# Side-chain swaps in a nanobody against archaeal Alba

A methionine on a helix of Alba, an archaeal DNA/RNA-binding protein, lies within reach of all three complementarity-determining regions (CDRs) of the 114-residue nanobody examined here. Leucines, an isoleucine and further methionines surround it, with polar residues nearby. All structures and binding effects described below are computed rather than measured, and may be mistaken.

Target sequence: MSAQPSSIYIGKKPLLNYVLAAMINFNSGVDTVILKARGNMIGKAVDVARMVIERMLNTVKIEDIKIDSEFIEQEGGGKRRVSTIEITLKHELA

Starting nanobody: QVQLVETGGGLVQPGGSLRLSCTASGFSSSAVLSTWYRQAPGKQRELVAVILLLFGYTNYTDSVRGRFTISRDNTKNMVYLQMNSLKPEDTAVYYCNVFGRGSWGQGTQVTVSS

Structure prediction before any mutation:
Amino acid sequence: MSAQPSSIYIGKKPLLNYVLAAMINFNSGVDTVILKARGNMIGKAVDVARMVIERMLNTVKIEDIKIDSEFIEQEGGGKRRVSTIEITLKHELA
Amino acid sequence: QVQLVETGGGLVQPGGSLRLSCTASGFSSSAVLSTWYRQAPGKQRELVAVILLLFGYTNYTDSVRGRFTISRDNTKNMVYLQMNSLKPEDTAVYYCNVFGRGSWGQGTQVTVSS
């Protein structure tokens, strides 16, 4: 049951909000958390991953990184392609 | 295995206050996350408050925000839940958890009634 991944979409809330969300998921028994971000939130997703691994729980590792793109609708009409990232964090008990 | 003990529950009138304590035996210096949950009769267990111990960063369920405060006493290796302005809806068994634990203790009963 604990193997199902959980996704966290990185947005404008404080960095520690997303670190907290990841930790709540790991505490509940989920062993895989996927950080998802796009555009200018990608750097923040990397910061969340780094903070979880380095400051919170060193038995977590980055299992996979997917880089892609998607279209988003712009204010005023039209579409723009933005970069996306999915960082898969895995909690491994040694 | 670390054992969690919740204390401080009791009977209190509406508007009153209680402070719950959570003690984790055998494993405290590596704790990074602590939570309080509650379960009322006939309801599912719900998250009440959470703290990232290293940063002191907290969050709460909406129904207790502004009334409850989660904190840690570093000198005594204890986590507290200060509950103010208590309401009958807060009546429940309260459980603490510290990261890395899938099991629940027996909890401490909080009853708010006149």
């Amino acid at each position: 049951m604990s193997a199902q991944p959980s996704s966290i979409y990185i947005g404008k809330k404080p960095l520690l909000n997303y670190v907290l969300a990841a930790m709540i998921n790991f505490n509940s028994g989920v062993d895989t958390v996927i950080l998802k971000a796009r555009g200018n939130m990608i750097g923040k997703a990397v910061d969340v991953a780094r903070m979880v691994i380095e400051r919170m729980l060193n038995t977590v590792k980055i299992e996979d990184i997917k880089i892609d793109s998607e279209f988003i609708e712009q204010e005023g009409g039209g579409k723009r392609r933005v970069s996306t990232i999915e960082i898969t964090l895995k909690h491994e008990l040694a | 295995q670390v054992q969690l003990v919740e204390t401080g529950g009791g009977l209190v009138q509406p508007g009153g206050s209680l402070r719950l304590s959570c003690t984790a035996s055998g494993f405290s210096s590596s704790a990074v996350l602590s939570t309080w949950y509650r379960q009322a009769p006939g309801k599912q267990r719900e998250l009440v408050a959470v703290i990232l111990l290293l940063f002191g960063y907290t969050n709460y369920t909406d129904s207790v925000r502004g009334r409850f405060t989660i904190s840690r006493d570093n000198t005594k290796n204890m986590v507290y839940l200060q509950m103010n302005s208590l309401k009958p809806e807060d009546t429940a068994v309260y459980y603490c958890n510290v990261f890395g634990r899938g099991s629940w203790g027996q909890g401490t009963q909080v009853t708010v009634s006149s």

Residues are numbered sequentially along each chain, not by an antibody scheme. Every swap is made in the nanobody, and each design is built on and compared with the incumbent, the best design up to that point.

At the start, Val32 of CDR1 touches target Met56, and Leu33 meets target Met23 and Asn27. In CDR2, Val50, Leu52, Leu54, Phe55 and Tyr57 cover a helical surface that includes target Leu16, Leu20, Ile24, Arg55 and Met56. CDR3 contributes Phe99 and a hydrogen bond from Asn97 to target Asn27.

## F99S

From what the model says, F99S likely diminishes binding. The CDR3 phenylalanine rests against target Met23, Asn27, Leu57 and His91, whereas serine only grazes Asn27. Nanobody Arg101 gains a hydrogen bond to the backbone of target Phe26 and a contact with His91, but these apparently cannot replace the broad nonpolar surface of the ring. The starting design remains the incumbent.

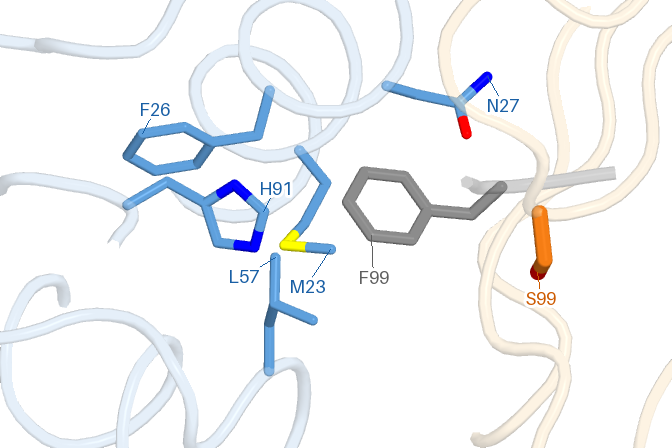
F99S beside target Met23, Phe26, Asn27, Leu57 and His91, with the old side chain in gray, the new one in orange and target residues in blue. Throughout, dashed lines are the polar contacts of just the one model drawn; the text follows the consensus of the predictions, so the two can differ.

## L33E/L52D

The L33E/L52D variant is predicted to bind far less strongly than the incumbent. Leu33 ordinarily meets target Met23 and Asn27, and Leu52 lies against target Leu20, Met23 and Met56. With both replaced, the model cannot place the nanobody reliably. Burying carboxylates against a greasy surface is a plausible cause, though the individual effects cannot be separated. Both leucines stay.

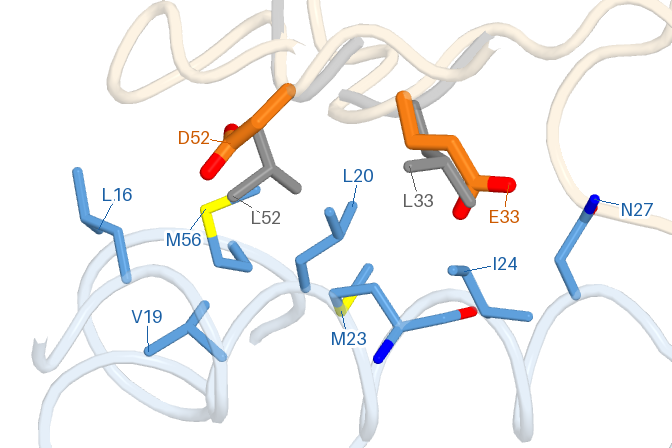
L33E/L52D laid onto the earlier design's pose, near target Leu20, Met23, Asn27 and Met56.

## L33V/L52Y

Predicted engagement of the target wanes sharply with L33V/L52Y. The same leucines give way to uncharged residues, yet no dependable binding arrangement emerges. Valine may fall short of target Met23, or tyrosine may crowd the space by target Leu20. Shape therefore seems to matter as well as charge, and the pair is rejected.

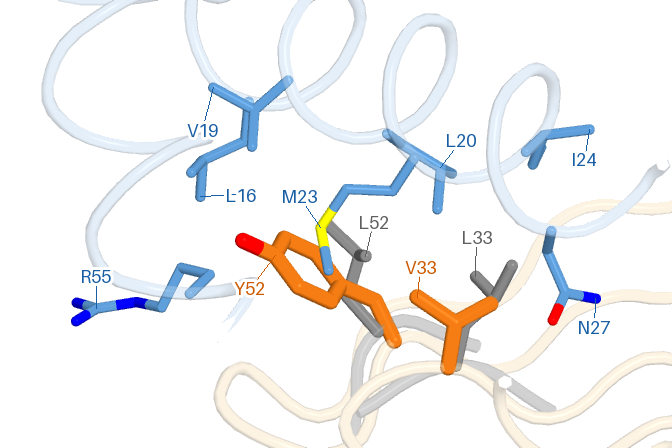
L33V/L52Y with target Leu20, Met23, Ile24 and Asn27 among the surrounding residues.

## S30H

According to the model, S30H likely has no appreciable effect on binding. Neither serine nor histidine at this CDR1 position makes lasting contact with Alba, so the ring presumably has nothing to engage or obstruct. The incumbent is unchanged.

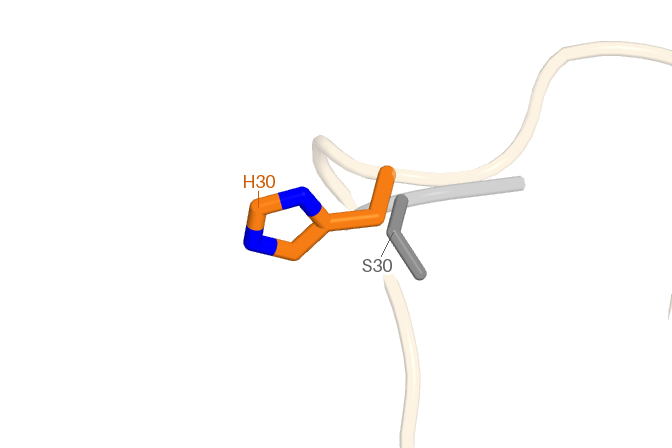
S30H, with no target residue close enough to be drawn.

## V32E/Y57T

It seems from the prediction that V32E/Y57T binds less strongly than the incumbent. Glu32 keeps the contact that valine makes with target Met56, but brings a charge to a nonpolar neighbor. Tyr57 spans target Leu16, Asn17 and Leu20, while threonine only brushes the leucines. The hydrogen bond from nanobody Asn97 to target Asn27 also disappears. Added polarity beside hydrophobic residues may be responsible, but neither swap is tested alone, and neither is kept.

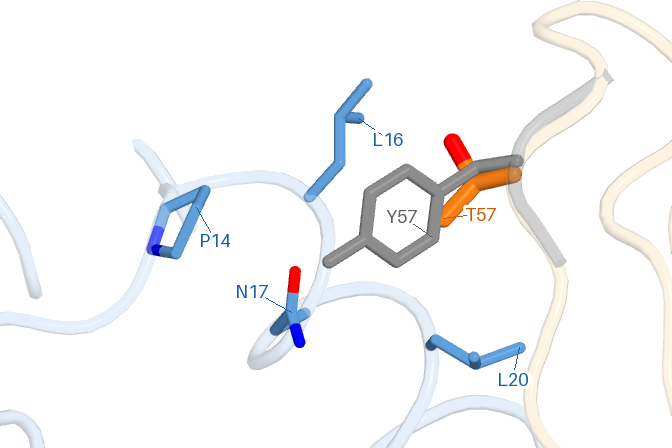
Y57T beside target Pro14, Leu16, Asn17 and Leu20.

## S30G/Y57V

Modelled engagement persists essentially unchanged with S30G/Y57V. Position 30 stays clear of the target, and Val57 retains only target Leu16 from the tyrosine's footprint. Nanobody Leu54 loses touch with target Arg55, and framework Tyr37 replaces Asn97 as the hydrogen-bond partner of target Asn27. The aromatic ring at position 57 thus appears dispensable, but with no net gain the incumbent stands.

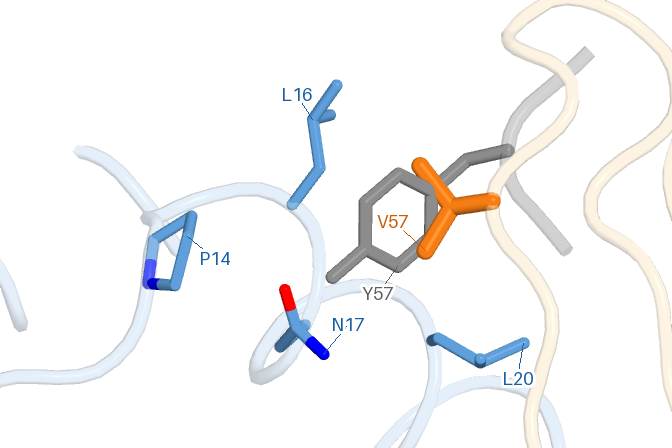
Y57V beside target Pro14, Leu16, Asn17 and Leu20.

## F55L

The model indicates that F55L likely weakens binding. Nanobody Phe55 reaches target Leu16, Met51, Arg55 and Met56. Leucine holds on to Leu16 and Met56 but misses the others, and neighboring Leu54 also parts from target Arg55. Because this swap stands alone and preserves hydrophobicity, it suggests that the position needs the reach and flat face of the phenyl ring. Phe55 is retained.

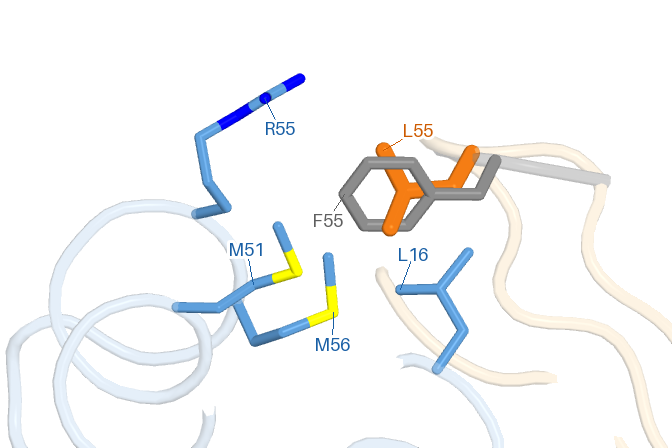
F55L among target Leu16, Met51, Arg55 and Met56.

## S34G/R101Y

The S34G/R101Y variant is expected to bind more strongly than the incumbent. Position 34 has no persistent target contact before or after, and Tyr101 gives up the arginine's glancing contact with target Asn27. Elsewhere, nanobody Leu47 gains target Ile24 and Leu52 gains target Leu16, while the Asn97 hydrogen bond is lost. The benefit may come indirectly from a change in how the nanobody sits, and cannot be assigned to either swap. This design becomes the incumbent.

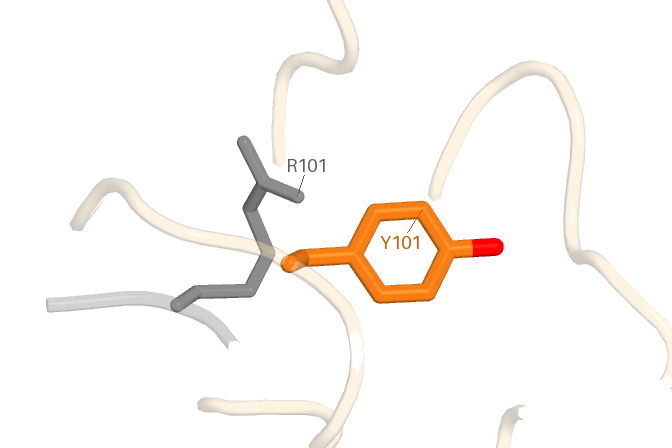
R101Y, with no target residue near enough to appear.

## T35V/Y57H

Computed engagement falls steeply with T35V/Y57H. Thr35 lightly touches target Asn27, and Tyr57 covers target Leu16, Asn17 and Leu20, but the variant yields no trustworthy complex. Valine removes a hydroxyl near a polar residue, and histidine puts a polar ring beside leucines. Either could contribute, and both are discarded.

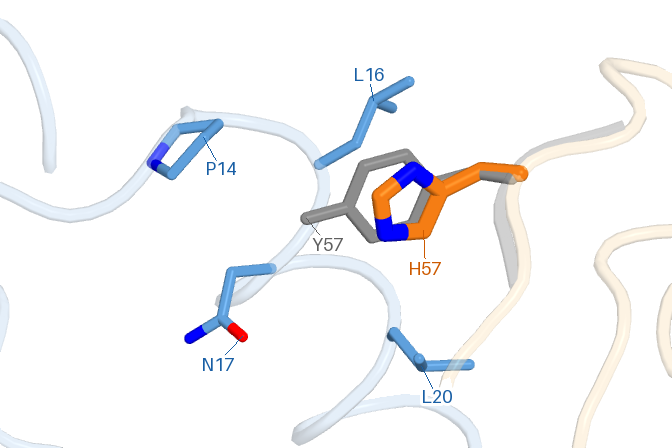
Y57H laid onto the earlier design's pose, near target Pro14, Leu16, Asn17 and Leu20.

## L52V/L54Q

From what the model says, L52V/L54Q likely diminishes binding severely. In the incumbent, Leu52 nestles among target Leu16, Val19, Leu20 and Met23, and Leu54 leans on target Arg55. The variant's position on Alba is too uncertain to define new contacts. A shorter valine could leave a gap in the hydrophobic center, with glutamine removing nonpolar surface at its edge. The incumbent holds.

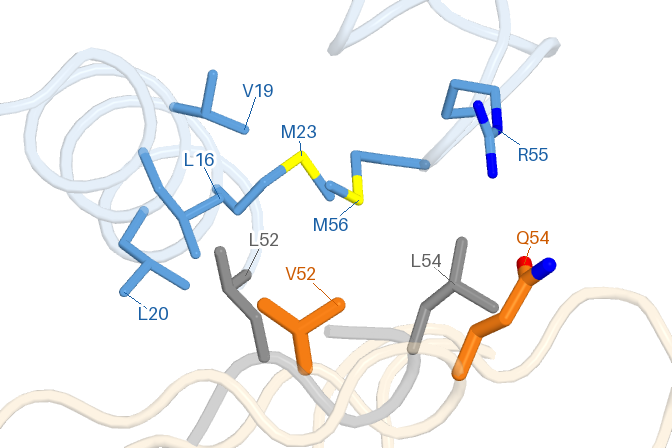
L52V/L54Q near target Leu16, Val19, Leu20, Met23, Arg55 and Met56.

## L52K/Y57H

In the prediction, L52K/Y57H appears to bind much less strongly than the incumbent. Again no reliable complex forms. Lysine would carry a charge into the nonpolar cluster around target Leu20 and Met23, and histidine would replace the tyrosine next to target Leu16. Y57H also appears in the T35V/Y57H design, so the loss cannot be laid on lysine alone. Neither swap is adopted.

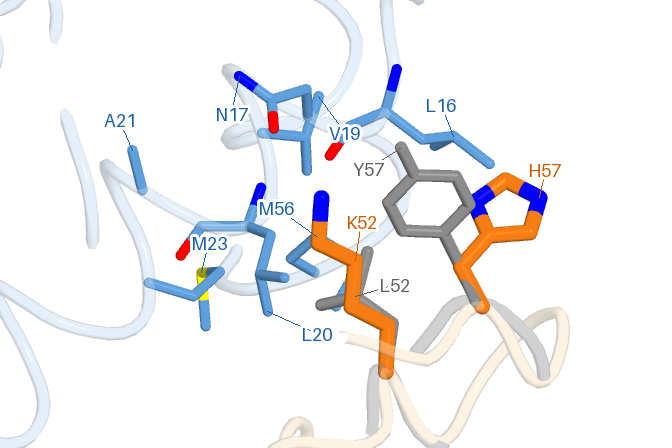
L52K/Y57H laid onto the earlier design's pose, near target Leu16, Asn17, Val19, Leu20 and Met23.

## V50M/F55H

Predicted engagement drops markedly with V50M/F55H. Met50 touches target Leu20 and Ile24 just as valine does. His55, however, keeps only target Leu16 and relinquishes Met51, Arg55 and Met56, while nanobody Leu54 loses target Arg55. Together with F55L, this suggests that the site prefers a ring both large and nonpolar, although a cost from the longer methionine is not excluded. The incumbent is unchanged.

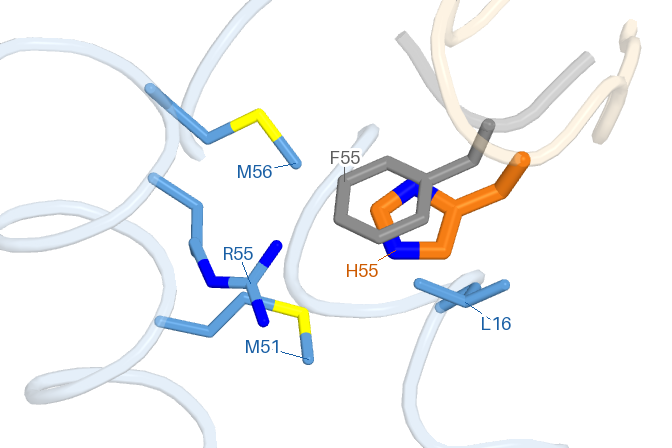
F55H among target Leu16, Met51, Arg55 and Met56.

## V32P/Y101N

According to the model, V32P/Y101N likely enhances binding. Proline preserves the contacts that Val32 has in the incumbent, with target Met23 and Met56. Position 101 remains away from the target, and nanobody Leu47 loses target Ile24. The contacts do not explain the gain. Proline may stiffen CDR1 while keeping it nonpolar, but its effect is not separated from that of asparagine. Both swaps carry forward into the new incumbent.

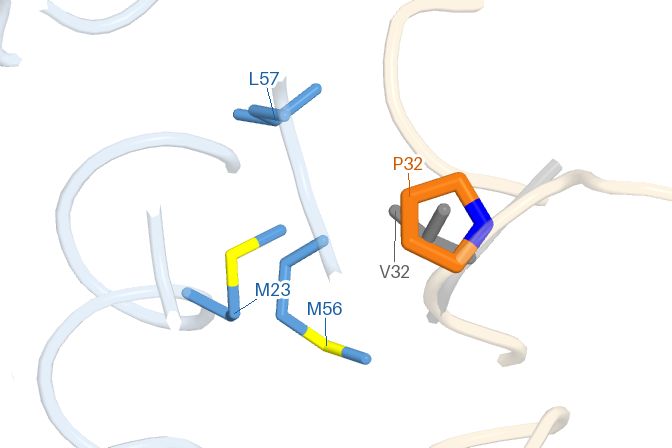
V32P beside target Met23, Met56 and Leu57.

## Y57V

The Y57V variant is predicted to bind more strongly than the incumbent. As in S30G/Y57V, valine keeps target Leu16 and gives up Asn17 and Leu20. Here the swap is isolated and earns the credit, although the smaller footprint does not itself account for the improvement. A compact nonpolar side chain may sit more comfortably at this edge. The earlier neutral result could reflect either the accompanying S30G or the different background. This design becomes the incumbent.

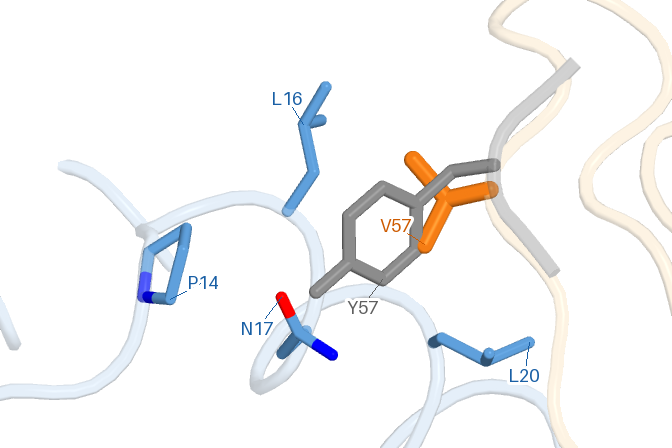
Y57V near target Pro14, Leu16, Asn17 and Leu20.

## L52F/F55H

Modelled engagement wanes sharply with L52F/F55H. Leu52 now rests on target Leu20 and Met23, and Phe55 on target Leu16, Met51, Arg55 and Met56. With both altered, the model finds no convincing placement. Phenylalanine may be too bulky at position 52, but F55H already accompanies a large predicted loss in another design and could suffice here. The pair is dropped.

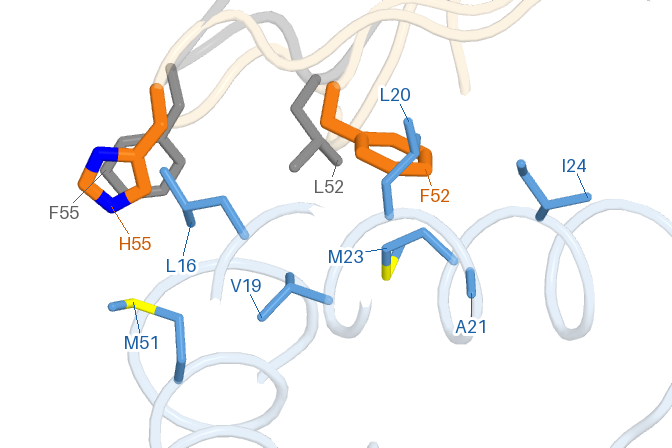
L52F/F55H laid onto the earlier design's pose, near target Leu16, Leu20, Met23 and Met51.

## L52W

From what the model says, L52W likely reduces binding greatly. Leucine fits against target Leu20 and Met23, whereas the tryptophan variant has no dependable bound arrangement. This swap isolates position 52 and indicates that hydrophobicity alone is insufficient, probably because the indole is too large for the space against the helix. With the smaller, charged and aromatic replacements in the paired designs, it points to a close fit for leucine, which stays.

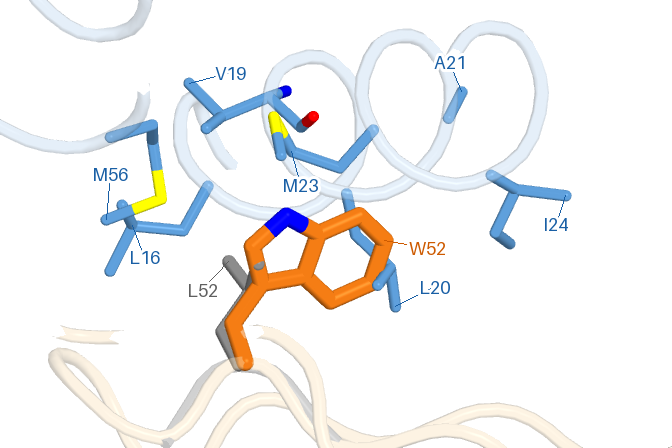
L52W laid onto the earlier design's pose, near target Leu16, Val19, Leu20, Met23, Ile24 and Met56.

## The resulting nanobody

The best design overall carries V32P/S34G/Y57V/R101N, with position 101 reached by way of tyrosine. It is predicted to bind far better than the starting nanobody, and its interface is modelled with confidence.

Final sequence: QVQLVETGGGLVQPGGSLRLSCTASGFSSSAPLGTWYRQAPGKQRELVAVILLLFGVTNYTDSVRGRFTISRDNTKNMVYLQMNSLKPEDTAVYYCNVFGNGSWGQGTQVTVSS

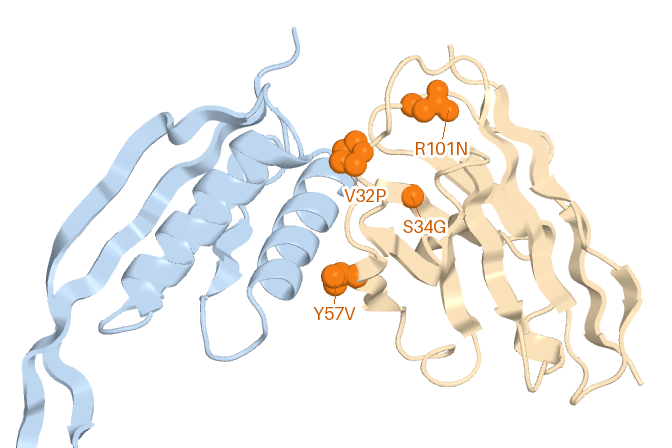
The whole final complex, with Alba in pale blue, the nanobody in pale orange and the side chains that differ from the start as orange spheres.

## What Alba wants from a binder

The predictions favor a closely fitted hydrophobic surface around target Met23. The best-supported choices in the nanobody are Leu52 against target Leu20 and Met23, Phe55 against target Leu16, Met51, Arg55 and Met56, and Phe99 across target Met23, Phe26, Asn27, Leu57 and His91. Position 52 appears to need a medium-sized aliphatic side chain, and positions 55 and 99 a broad nonpolar ring.

Compact nonpolar residues complete the modelled interface. Pro32 meets target Met23, Met56 and Leu57, Leu33 meets Met23 and Asn27, Val50 covers Leu20 and Ile24, Leu54 touches Met56, and Val57 touches Leu16. Of these, only Val57 is supported by a swap made alone. Framework Tyr37 hydrogen-bonds to target Asn27, while the original bond from Asn97 appears expendable. Gly34 and Asn101 arrive in improved designs without lasting target contacts, so any benefit from them is probably indirect.

The predictions disfavor tryptophan at position 52, leucine at 55 and serine at 99. With less certainty, because the evidence comes from paired swaps, they also argue against charges at 32, 33 or 52, valine or other aromatics at 52, histidine at 55, and threonine or histidine at 57.